# Substitutions in a minibinder against a plasmid maintenance system killer protein

The target is a plasmid maintenance system killer protein from the Terrabacteria group.

Target sequence: MEIIYDDNEVEKVFNDFEMMKRKKGAEITRKIKNRYDILVAAINFMEYLNITPGKPHALQQNRKGQYAVSVDKNKRLIIEPITDNNDLSPKALEKCEKVIIKGVIDYHGGKETTYIP

Starting binder sequence: QAEDEDDDMDEEELEELIRVFMKMFIRAIERLPKAGGGSPDDRKKLIKQIRRVIRLMFFLVRRLFKNRQRRRKKRRKKRRKKKAQ

Computed backbone of the complex, before any changes:
Amino acid sequence: MEIIYDDNEVEKVFNDFEMMKRKKGAEITRKIKNRYDILVAAINFMEYLNITPGKPHALQQNRKGQYAVSVDKNKRLIIEPITDNNDLSPKALEKCEKVIIKGVIDYHGGKETTYIP
Amino acid sequence: QAEDEDDDMDEEELEELIRVFMKMFIRAIERLPKAGGGSPDDRKKLIKQIRRVIRLMFFLVRRLFKNRQRRRKKRRKKRRKKKAQ
Repeated sequence: MEIIYDDNEVEKVFNDFEMMKRKKGAEITRKIKNRYDILVAAINFMEYLNITPGKPHALQQNRKGQYAVSVDKNKRLIIEPITDNNDLSPKALEKCEKVIIKGVIDYHGGKETTYIP
Repeated sequence: QAEDEDDDMDEEELEELIRVFMKMFIRAIERLPKAGGGSPDDRKKLIKQIRRVIRLMFFLVRRLFKNRQRRRKKRRKKRRKKKAQ
């Protein structure tokens, strides 16, 4: 799929996995890269949701329209599909070939913090 | 060139990722006959996906075998060192 990034700081990190490895460590970087490689290879967003490890799921409230996929116990990759009229039906996601990587979020004790950028 | 430093990769993660790309490959192959009657762009997308997935699978399988060989050598070294103590 076509991947764009929420801002220049997210893009910088996801375009340089060696820098991510230096800043965040090898283990977490490998897990993020695995989720990223599946996203690149998937033909549409519905395929990504169906095939990707880490229990991809829709988010609610302030992140409605975004999806989370676990990269470890507490960290999730946040992805927003680009669809016509923000349609999130299975049929619309099957036509979705473009996504935004929002970043990686760390969840601890019900609190959300930015992990990447 | 320097030796590949991915010998610390989790073998279970490699196997899972190989399985993911295998499923993508099978689904793409199943779709190809249907795309032959449709848009040329749909067929081109499937062929492009198949090529990408095949390359990724070969890369991952090669890393899996290298990791297994390195782990086997490390276990032999530890056993010899432990016996020498």

Every structure here, and every gain, loss or lack of change in binding, is a computed estimate rather than a measurement.

## Arg31 to Glu and Lys45 to Phe

Would these substitutions hurt how the binder sticks to the target?

Result: Yes, they are predicted to hurt badly, and the starting design remains the current lead. There, Lys45 on the binder's second helix forms a salt bridge with target Glu97, while Arg31 on its first helix grazes target Ile43 and Glu47. The variant has no reliable pose, but removing positive charge near these glutamates is a plausible cause.

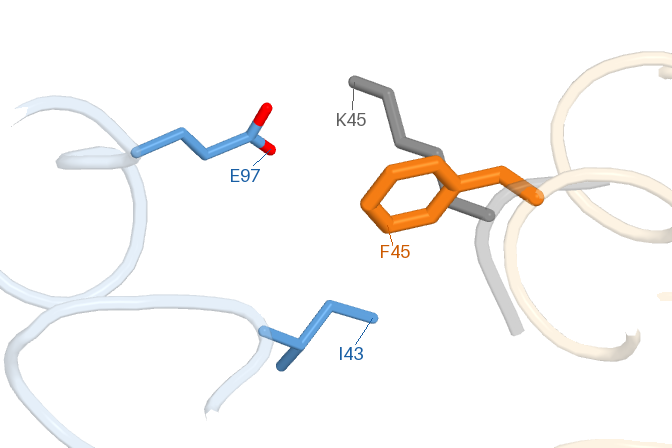
Lys45 to Phe near target Ile43 and Glu97, overlaid on the earlier pose, with the old side chain gray, the new one orange and target residues blue. Here and below, any dashes link polar atoms that lie close in one sampled model; the text follows the consensus of the predictions, so the two can differ.

## Phe21 to Val and Val53 to Lys

How would you describe the impact of this pair on binding?

Result: Strongly negative, most likely. Binder Phe21 lies against target Asp37, Ile38 and Ala41, and binder Val53 just reaches Ala41. The variant cannot be placed with confidence. Valine may be too small to replace the ring, and lysine may sit poorly beside a nonpolar patch.

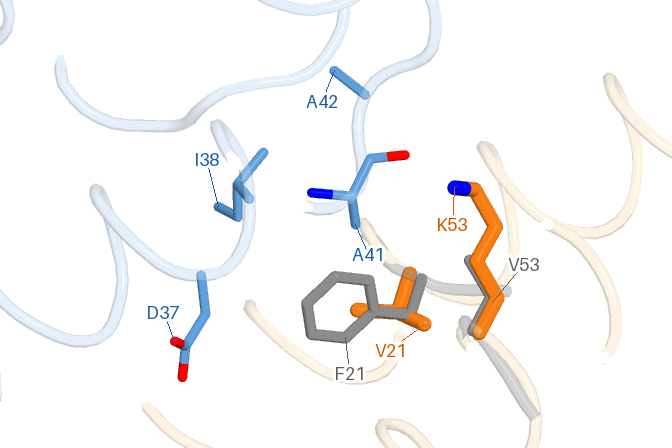
Phe21 to Val and Val53 to Lys, overlaid on the earlier pose near target Asp37, Ile38 and Ala41.

## Arg27 to Glu and Arg52 to Gln

With these substitutions, would the binder hold the target more firmly?

Result: No, less firmly, by prediction. Binder Arg27 lightly touches target Glu47, so glutamate here brings like charges together. Binder Arg52 hydrogen bonds to the backbone of target Val40 and rests against Val40 and Ala41, whereas the shorter glutamine only skims them. Either change could explain the decline.

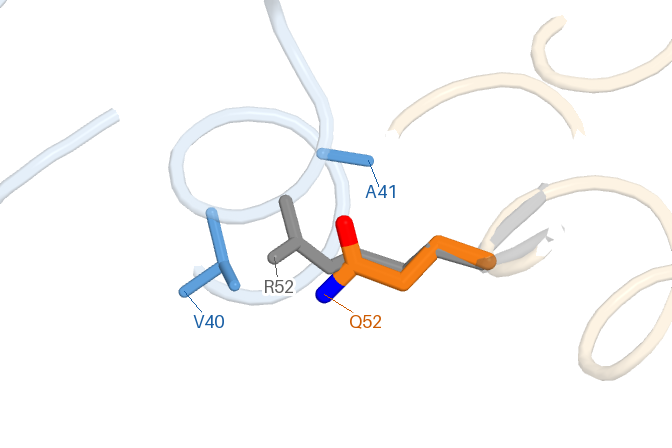
Arg52 to Gln beside target Val40 and Ala41.

## Glu13 to Lys and Lys45 to Met

What happens to affinity when these are introduced into the binder?

Result: Predicted affinity falls sharply, and no dependable pose emerges. In the current lead, binder Glu13 pairs with target Arg30 and leans on target Lys31, so lysine would probably be repelled. Methionine at binder position 45 keeps a long side chain but lacks the charge to pair with target Glu97.

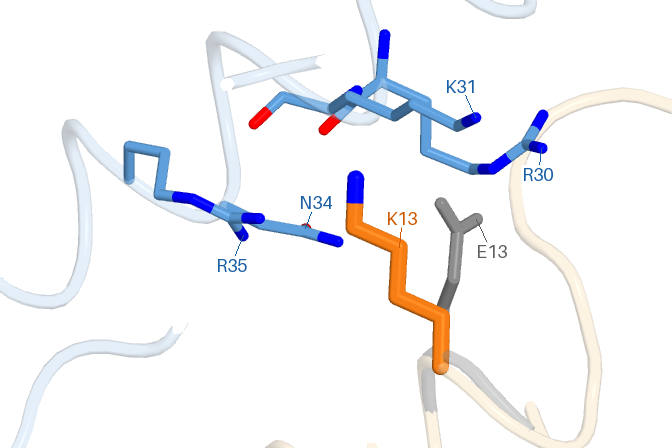
Glu13 to Lys, overlaid on the earlier pose near target Arg30 and Lys31.

## Arg31 to Met and Lys45 to Glu

What is this combination likely to do to binding?

Result: Likely diminish it greatly, leaving the pose uncertain. Binder Arg31 has only marginal contacts to lose, but glutamate at 45 would face target Glu97 with the same charge. Every replacement of Lys45 so far accompanies a large loss, which suggests its salt bridge matters, although it never changes alone.

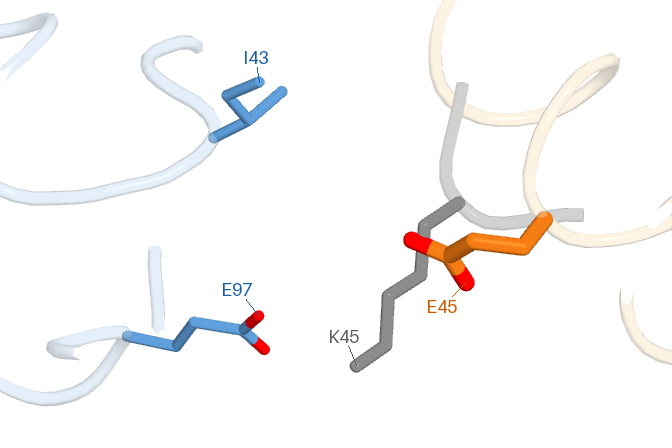
Lys45 to Glu near target Ile43 and Glu97.

## Ile29 to Val and Leu56 to Lys

Would this pair weaken the binder's grip?

Result: No, it is predicted to help, and both substitutions enter the current lead. Binder Leu56 only brushes target Ala41, but lysine lies along target Asp37 and forms a salt bridge with it. That pairing appears to outweigh the nearby positive charge of target Lys33. Binder position 29 makes no lasting contact with either side chain, so lysine is the likelier contributor.

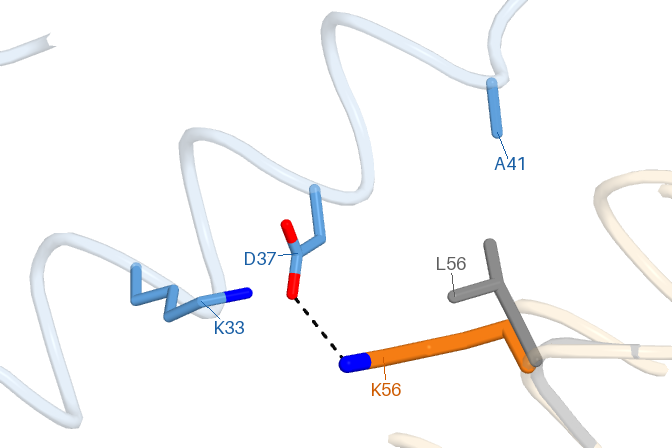
Leu56 to Lys among target Lys33, Asp37 and Ala41.

## Glu13 to Ser, Glu16 to Ile, Val20 to Asp and Lys56 to Arg

How would you describe the effect of these four on binding?

Result: Very negative, most likely, with no trustworthy pose. Binder Val20 nestles against target Ile38, Ile51 and Pro53, a nonpolar setting where aspartate should be costly. Serine gives up the charge that pairs binder Glu13 with target Arg30. Binder Glu16, on target Pro53, and Lys56, on target Asp37, change too, so the blame cannot be divided.

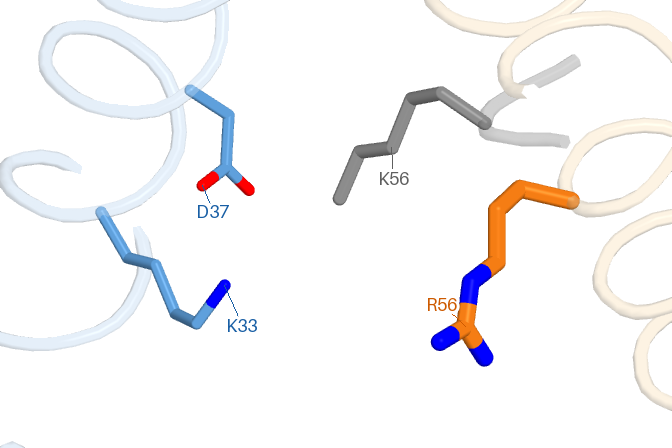
Lys56 to Arg, overlaid on the earlier pose near target Lys33 and Asp37.

## Leu17 to Asn and Gln49 to Ile

Would the binder hold on more tightly with these substitutions?

Result: No, it is expected to hold less tightly. Binder Leu17 covers target Asn34 and Ile38; asparagine hydrogen bonds to Asn34 but leaves Ile38. Binder Gln49 hydrogen bonds to target Glu47 and the Ala41 backbone, while isoleucine keeps only the contact with target Ile43. The variant seems to put polar and nonpolar groups where each is less useful.

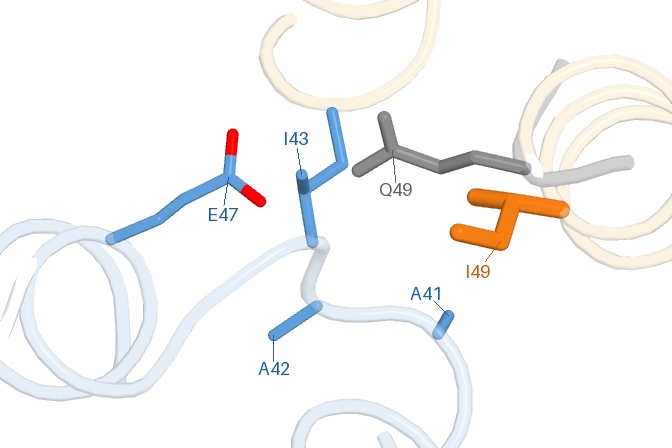
Gln49 to Ile near target Ala41, Ile43 and Glu47.

## Arg27 to Ser and Val53 to Arg

What happens to affinity when the binder takes on this pair?

Result: Computed affinity drops steeply. Binder Ser27 loses arginine's light touch on target Asn50 and Ile51. Binder Arg53 gains a salt bridge to target Glu47, a hydrogen bond to the Ala41 backbone and contact with Ile43. However, the pose shifts, and binder Lys45 no longer rests on target Glu97. The new contacts may come at the expense of the overall fit.

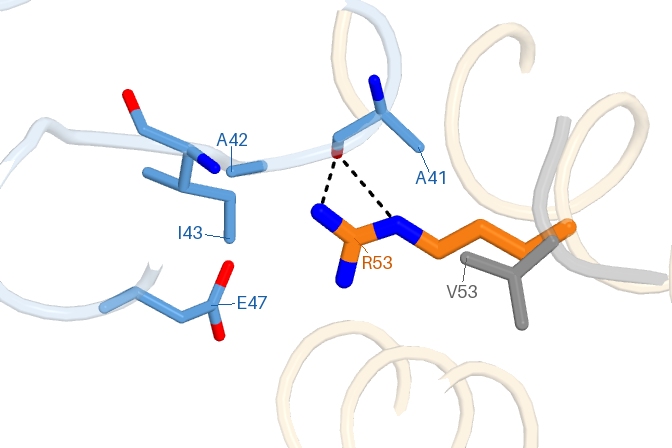
Val53 to Arg near target Ala41, Ile43 and Glu47.

## Met9 to Thr and Glu13 to Asp

What are these substitutions likely to do to binding?

Result: Likely enhance it, and both are carried into the current lead. Binder Glu13 forms a salt bridge with target Arg30; the shorter aspartate pairs with both Arg30 and Lys31 and adds a backbone hydrogen bond with target Asn34. Binder Thr9 has less contact with Arg30 than methionine has, while binder Asp10 now pairs with it. A closer charge match may explain the gain.

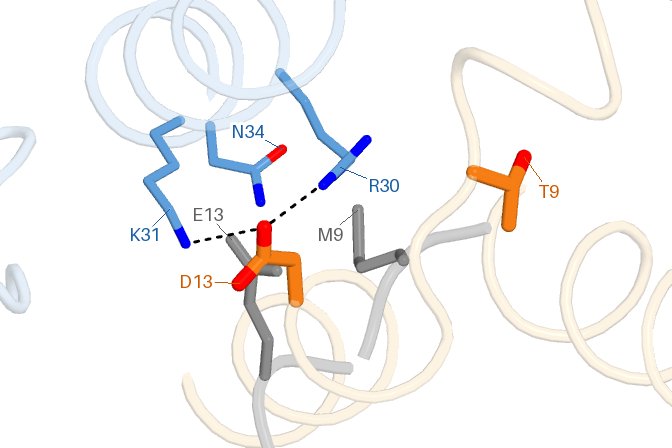
Glu13 to Asp and Met9 to Thr near target Arg30, Lys31 and Asn34.

## Asp10 to His, Glu16 to Tyr, Leu17 to Ala and Val20 to Met

Would this set hurt binding?

Result: Yes, it is predicted to hurt severely. Binder Ala17 no longer reaches target Ile38, and binder Met20 keeps target Ile38 and Pro53 but loses Ile51. Binder His10 stays on target Arg30 without the salt bridge, and binder Tyr16 stays on Pro53. Poorer coverage of the nonpolar patch is a reasonable suspect.

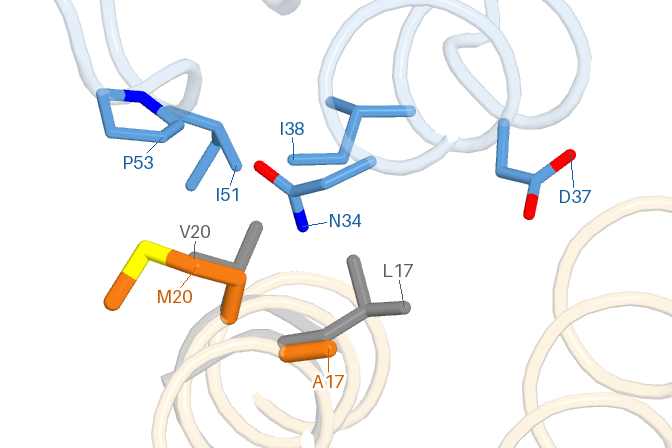
Val20 to Met and Leu17 to Ala near target Asn34, Ile38, Ile51 and Pro53.

## Asp4 to Glu and Asp13 to Pro

How would you rate the impact of this pair?

Result: Heavily negative, most likely. Proline loses binder Asp13's hold on target Arg30, Lys31 and Asn34, and it may also distort the helix. The binder shifts, and its Glu4, at a position previously free of steady contacts, makes a backbone hydrogen bond with target Arg76. That evidently does not compensate.

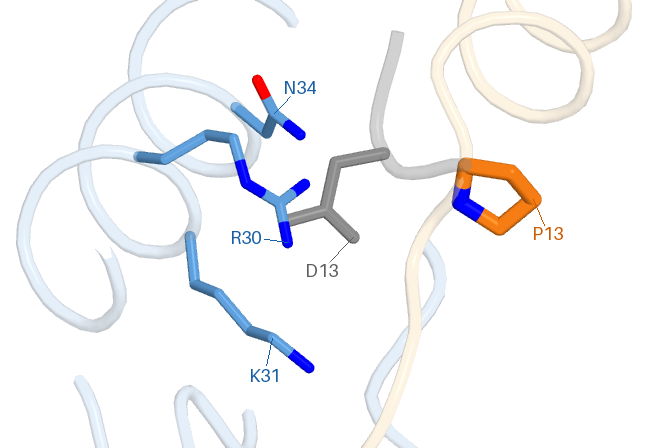
Asp13 to Pro near target Arg30, Lys31 and Asn34.

## Gln49 to Ala and Val53 to Arg

Would these substitutions give a firmer hold?

Result: No, a far weaker one is predicted, with no convincing pose. Alanine cannot make binder Gln49's side-chain hydrogen bonds to target Ala41 and Glu47. Binder Val53 has no steady contact in the current lead, and arginine there apparently cannot stand in for the missing glutamine.

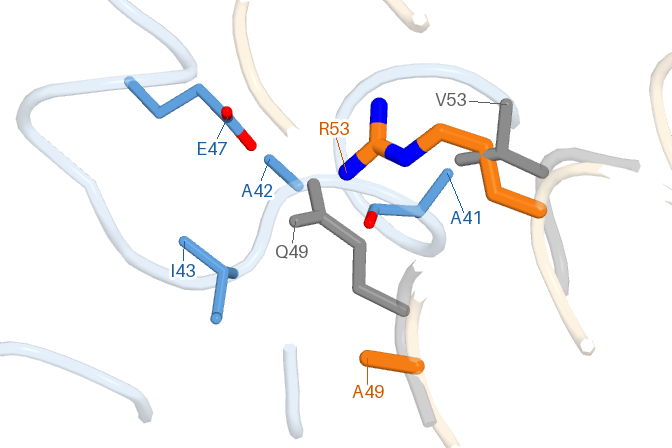
Gln49 to Ala and Val53 to Arg, overlaid on the earlier pose near target Ala41, Ile43 and Glu47.

## Asp8 to Met, Glu16 to Gln, Leu17 to Asn and Gln49 to Ala

What happens to affinity with these four in place?

Result: Modelled affinity falls a long way. Binder Asn17 again trades target Ile38 for a hydrogen bond to Asn34. Binder Ala49 touches target Ile43 but loses the bonds to Ala41 and Glu47. Binder Gln16 still meets target Pro53, and position 8 stays clear of the target, so positions 17 and 49 look the likelier causes.

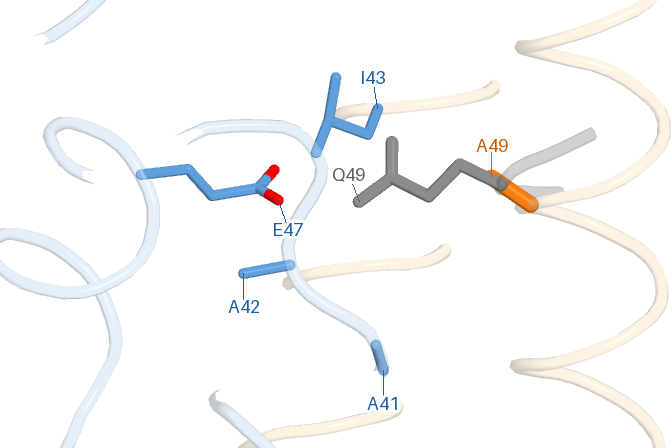
Gln49 to Ala near target Ala41, Ile43 and Glu47.

## Asp4 to Tyr and Asp8 to Glu

What is this pair likely to do to binding?

Result: Likely nothing, so the current lead stays. Both positions lie near the binder's N-terminus and make no persistent target contact before or after, which probably explains the tolerance.

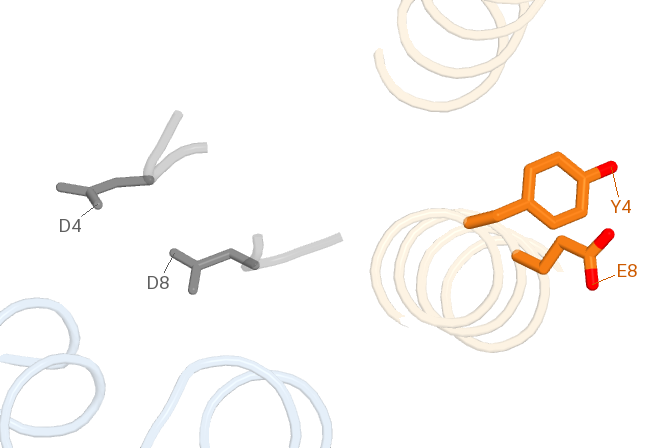
Asp8 to Glu and Asp4 to Tyr, with the old binder overlaid on the new pose and no target residue close enough to draw.

## Asp10 to Ala, Glu15 to Lys, Lys23 to Ile and Glu30 to Ala

Would these substitutions loosen the binder's hold?

Result: No, they should actually help, by prediction, and all four join the current lead. Binder Ala10 still touches target Arg30, while binder Asp6 takes over the salt bridge. Binder Ile23 has less contact with target Ile51 than lysine has, and binder positions 15 and 30 make no steady contact. Elsewhere, binder Arg27 gains a salt bridge to target Glu47. The substituted residues' own contacts do not explain the gain, which may be indirect.

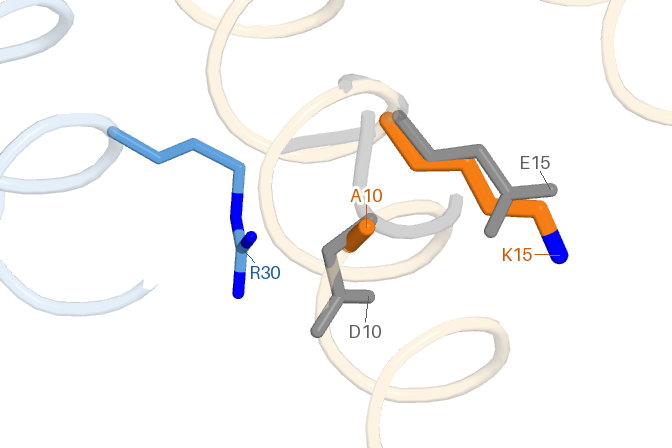
Asp10 to Ala and Glu15 to Lys, with target Arg30.

## Glu16 to Ala and Met24 to Gln

How would you describe this pair's effect on binding?

Result: Sharply negative, most likely, and the pose is unresolved. In the current lead, binder Glu16 pairs with target Arg35 and touches Pro53, while binder Met24 sits against target Ala41 and Ile51. Alanine removes the charge, and glutamine would bring a polar amide onto a nonpolar surface. Both could contribute.

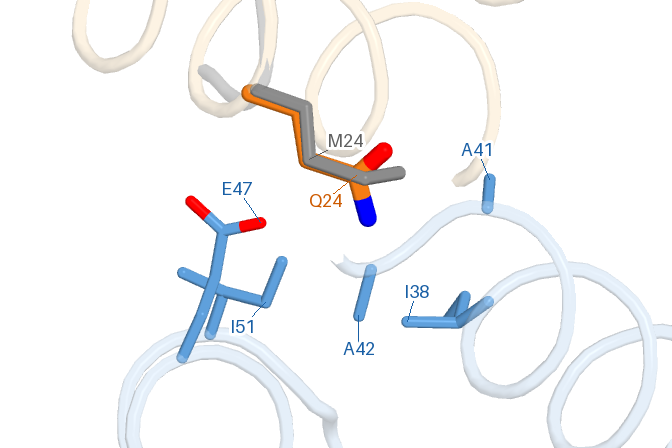
Met24 to Gln, overlaid on the earlier pose near target Ile38, Ala41 and Ile51.

## Arg31 to Lys and Ile54 to Gly

Would the binder grip more firmly with these?

Result: No, about as firmly as before, by prediction, so neither is kept. Lysine preserves binder Arg31's charge and loses a faint contact with target Ile43. Binder position 54 has no regular target contact either way. Binder Arg27 lets go of target Glu47 and Ile51 as binder Ile23 settles onto Ile51, so Arg27's salt bridge seems dispensable here.

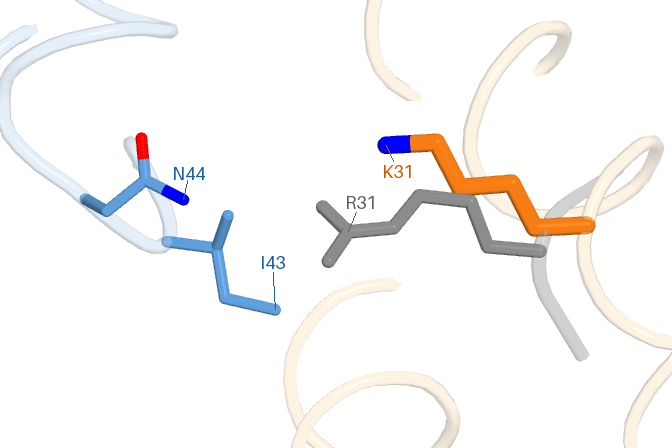
Arg31 to Lys near target Ile43 and Asn44.

## Val53 to Arg and Lys82 to Gly

What happens to affinity when this pair is introduced?

Result: Predicted affinity falls. Binder Arg53 reaches target Glu47 and the Ala41 backbone, but binder Gln49 loses its hydrogen bonds to both, and binder Arg52 loses its bond to Ala41. Binder position 82 stays away from the target. Arginine appears to compete for partners that its neighbours already serve.

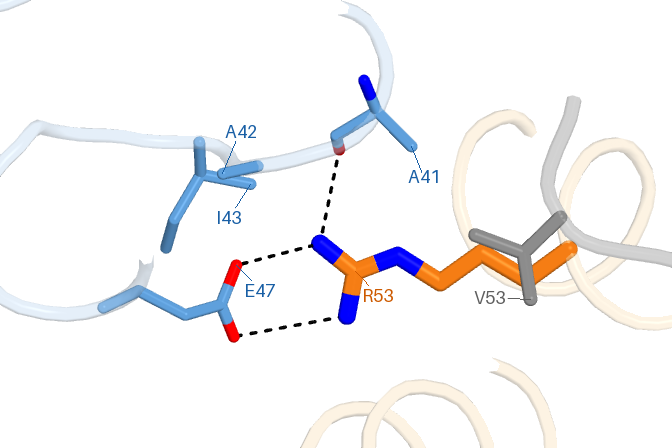
Val53 to Arg beside target Ala41, Ile43 and Glu47.

## The final design

The best design overall carries Met9 to Thr, Asp10 to Ala, Glu13 to Asp, Glu15 to Lys, Lys23 to Ile, Ile29 to Val, Glu30 to Ala and Leu56 to Lys. It is predicted to bind far better than the starting design, with a confidently modelled interface.

Final binder sequence: QAEDEDDDTAEEDLKELIRVFMIMFIRAVARLPKAGGGSPDDRKKLIKQIRRVIRKMFFLVRRLFKNRQRRRKKRRKKRRKKKAQ

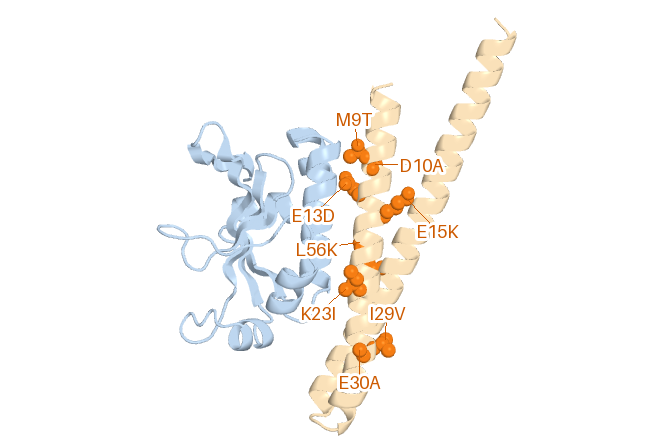
The final complex, with the target pale blue, the binder pale orange and side chains that differ from the start as orange spheres.

## What this target wants from a binder

The predictions favor a nonpolar centre bordered by matched charges, though no substitution is tested alone. On the binder's first helix, Leu17, Val20, Phe21 and Met24 cover target Ile38, Ala41, Ile51 and Pro53. Beside them, acidic side chains suit the target's basic residues: binder Asp13 meets Arg30 and Lys31, Asp6 meets Arg30, and Glu16 meets Arg35.

On the binder's second helix, the predictions favor Lys45 opposite target Glu97, Lys56 opposite target Asp37, and Leu46 against target Ile43. Binder Gln49 and Arg52 donate hydrogen bonds to the target's Ala41 backbone, with Gln49 also reaching Glu47.

They disfavor smaller or polar replacements in the nonpolar centre, loss of the acid at binder position 13 or the lysine at 45, and an acid at 27 near target Glu47. Long basic side chains at binder position 53 are also best avoided, since a new contact seems to be worth little when it displaces those already there.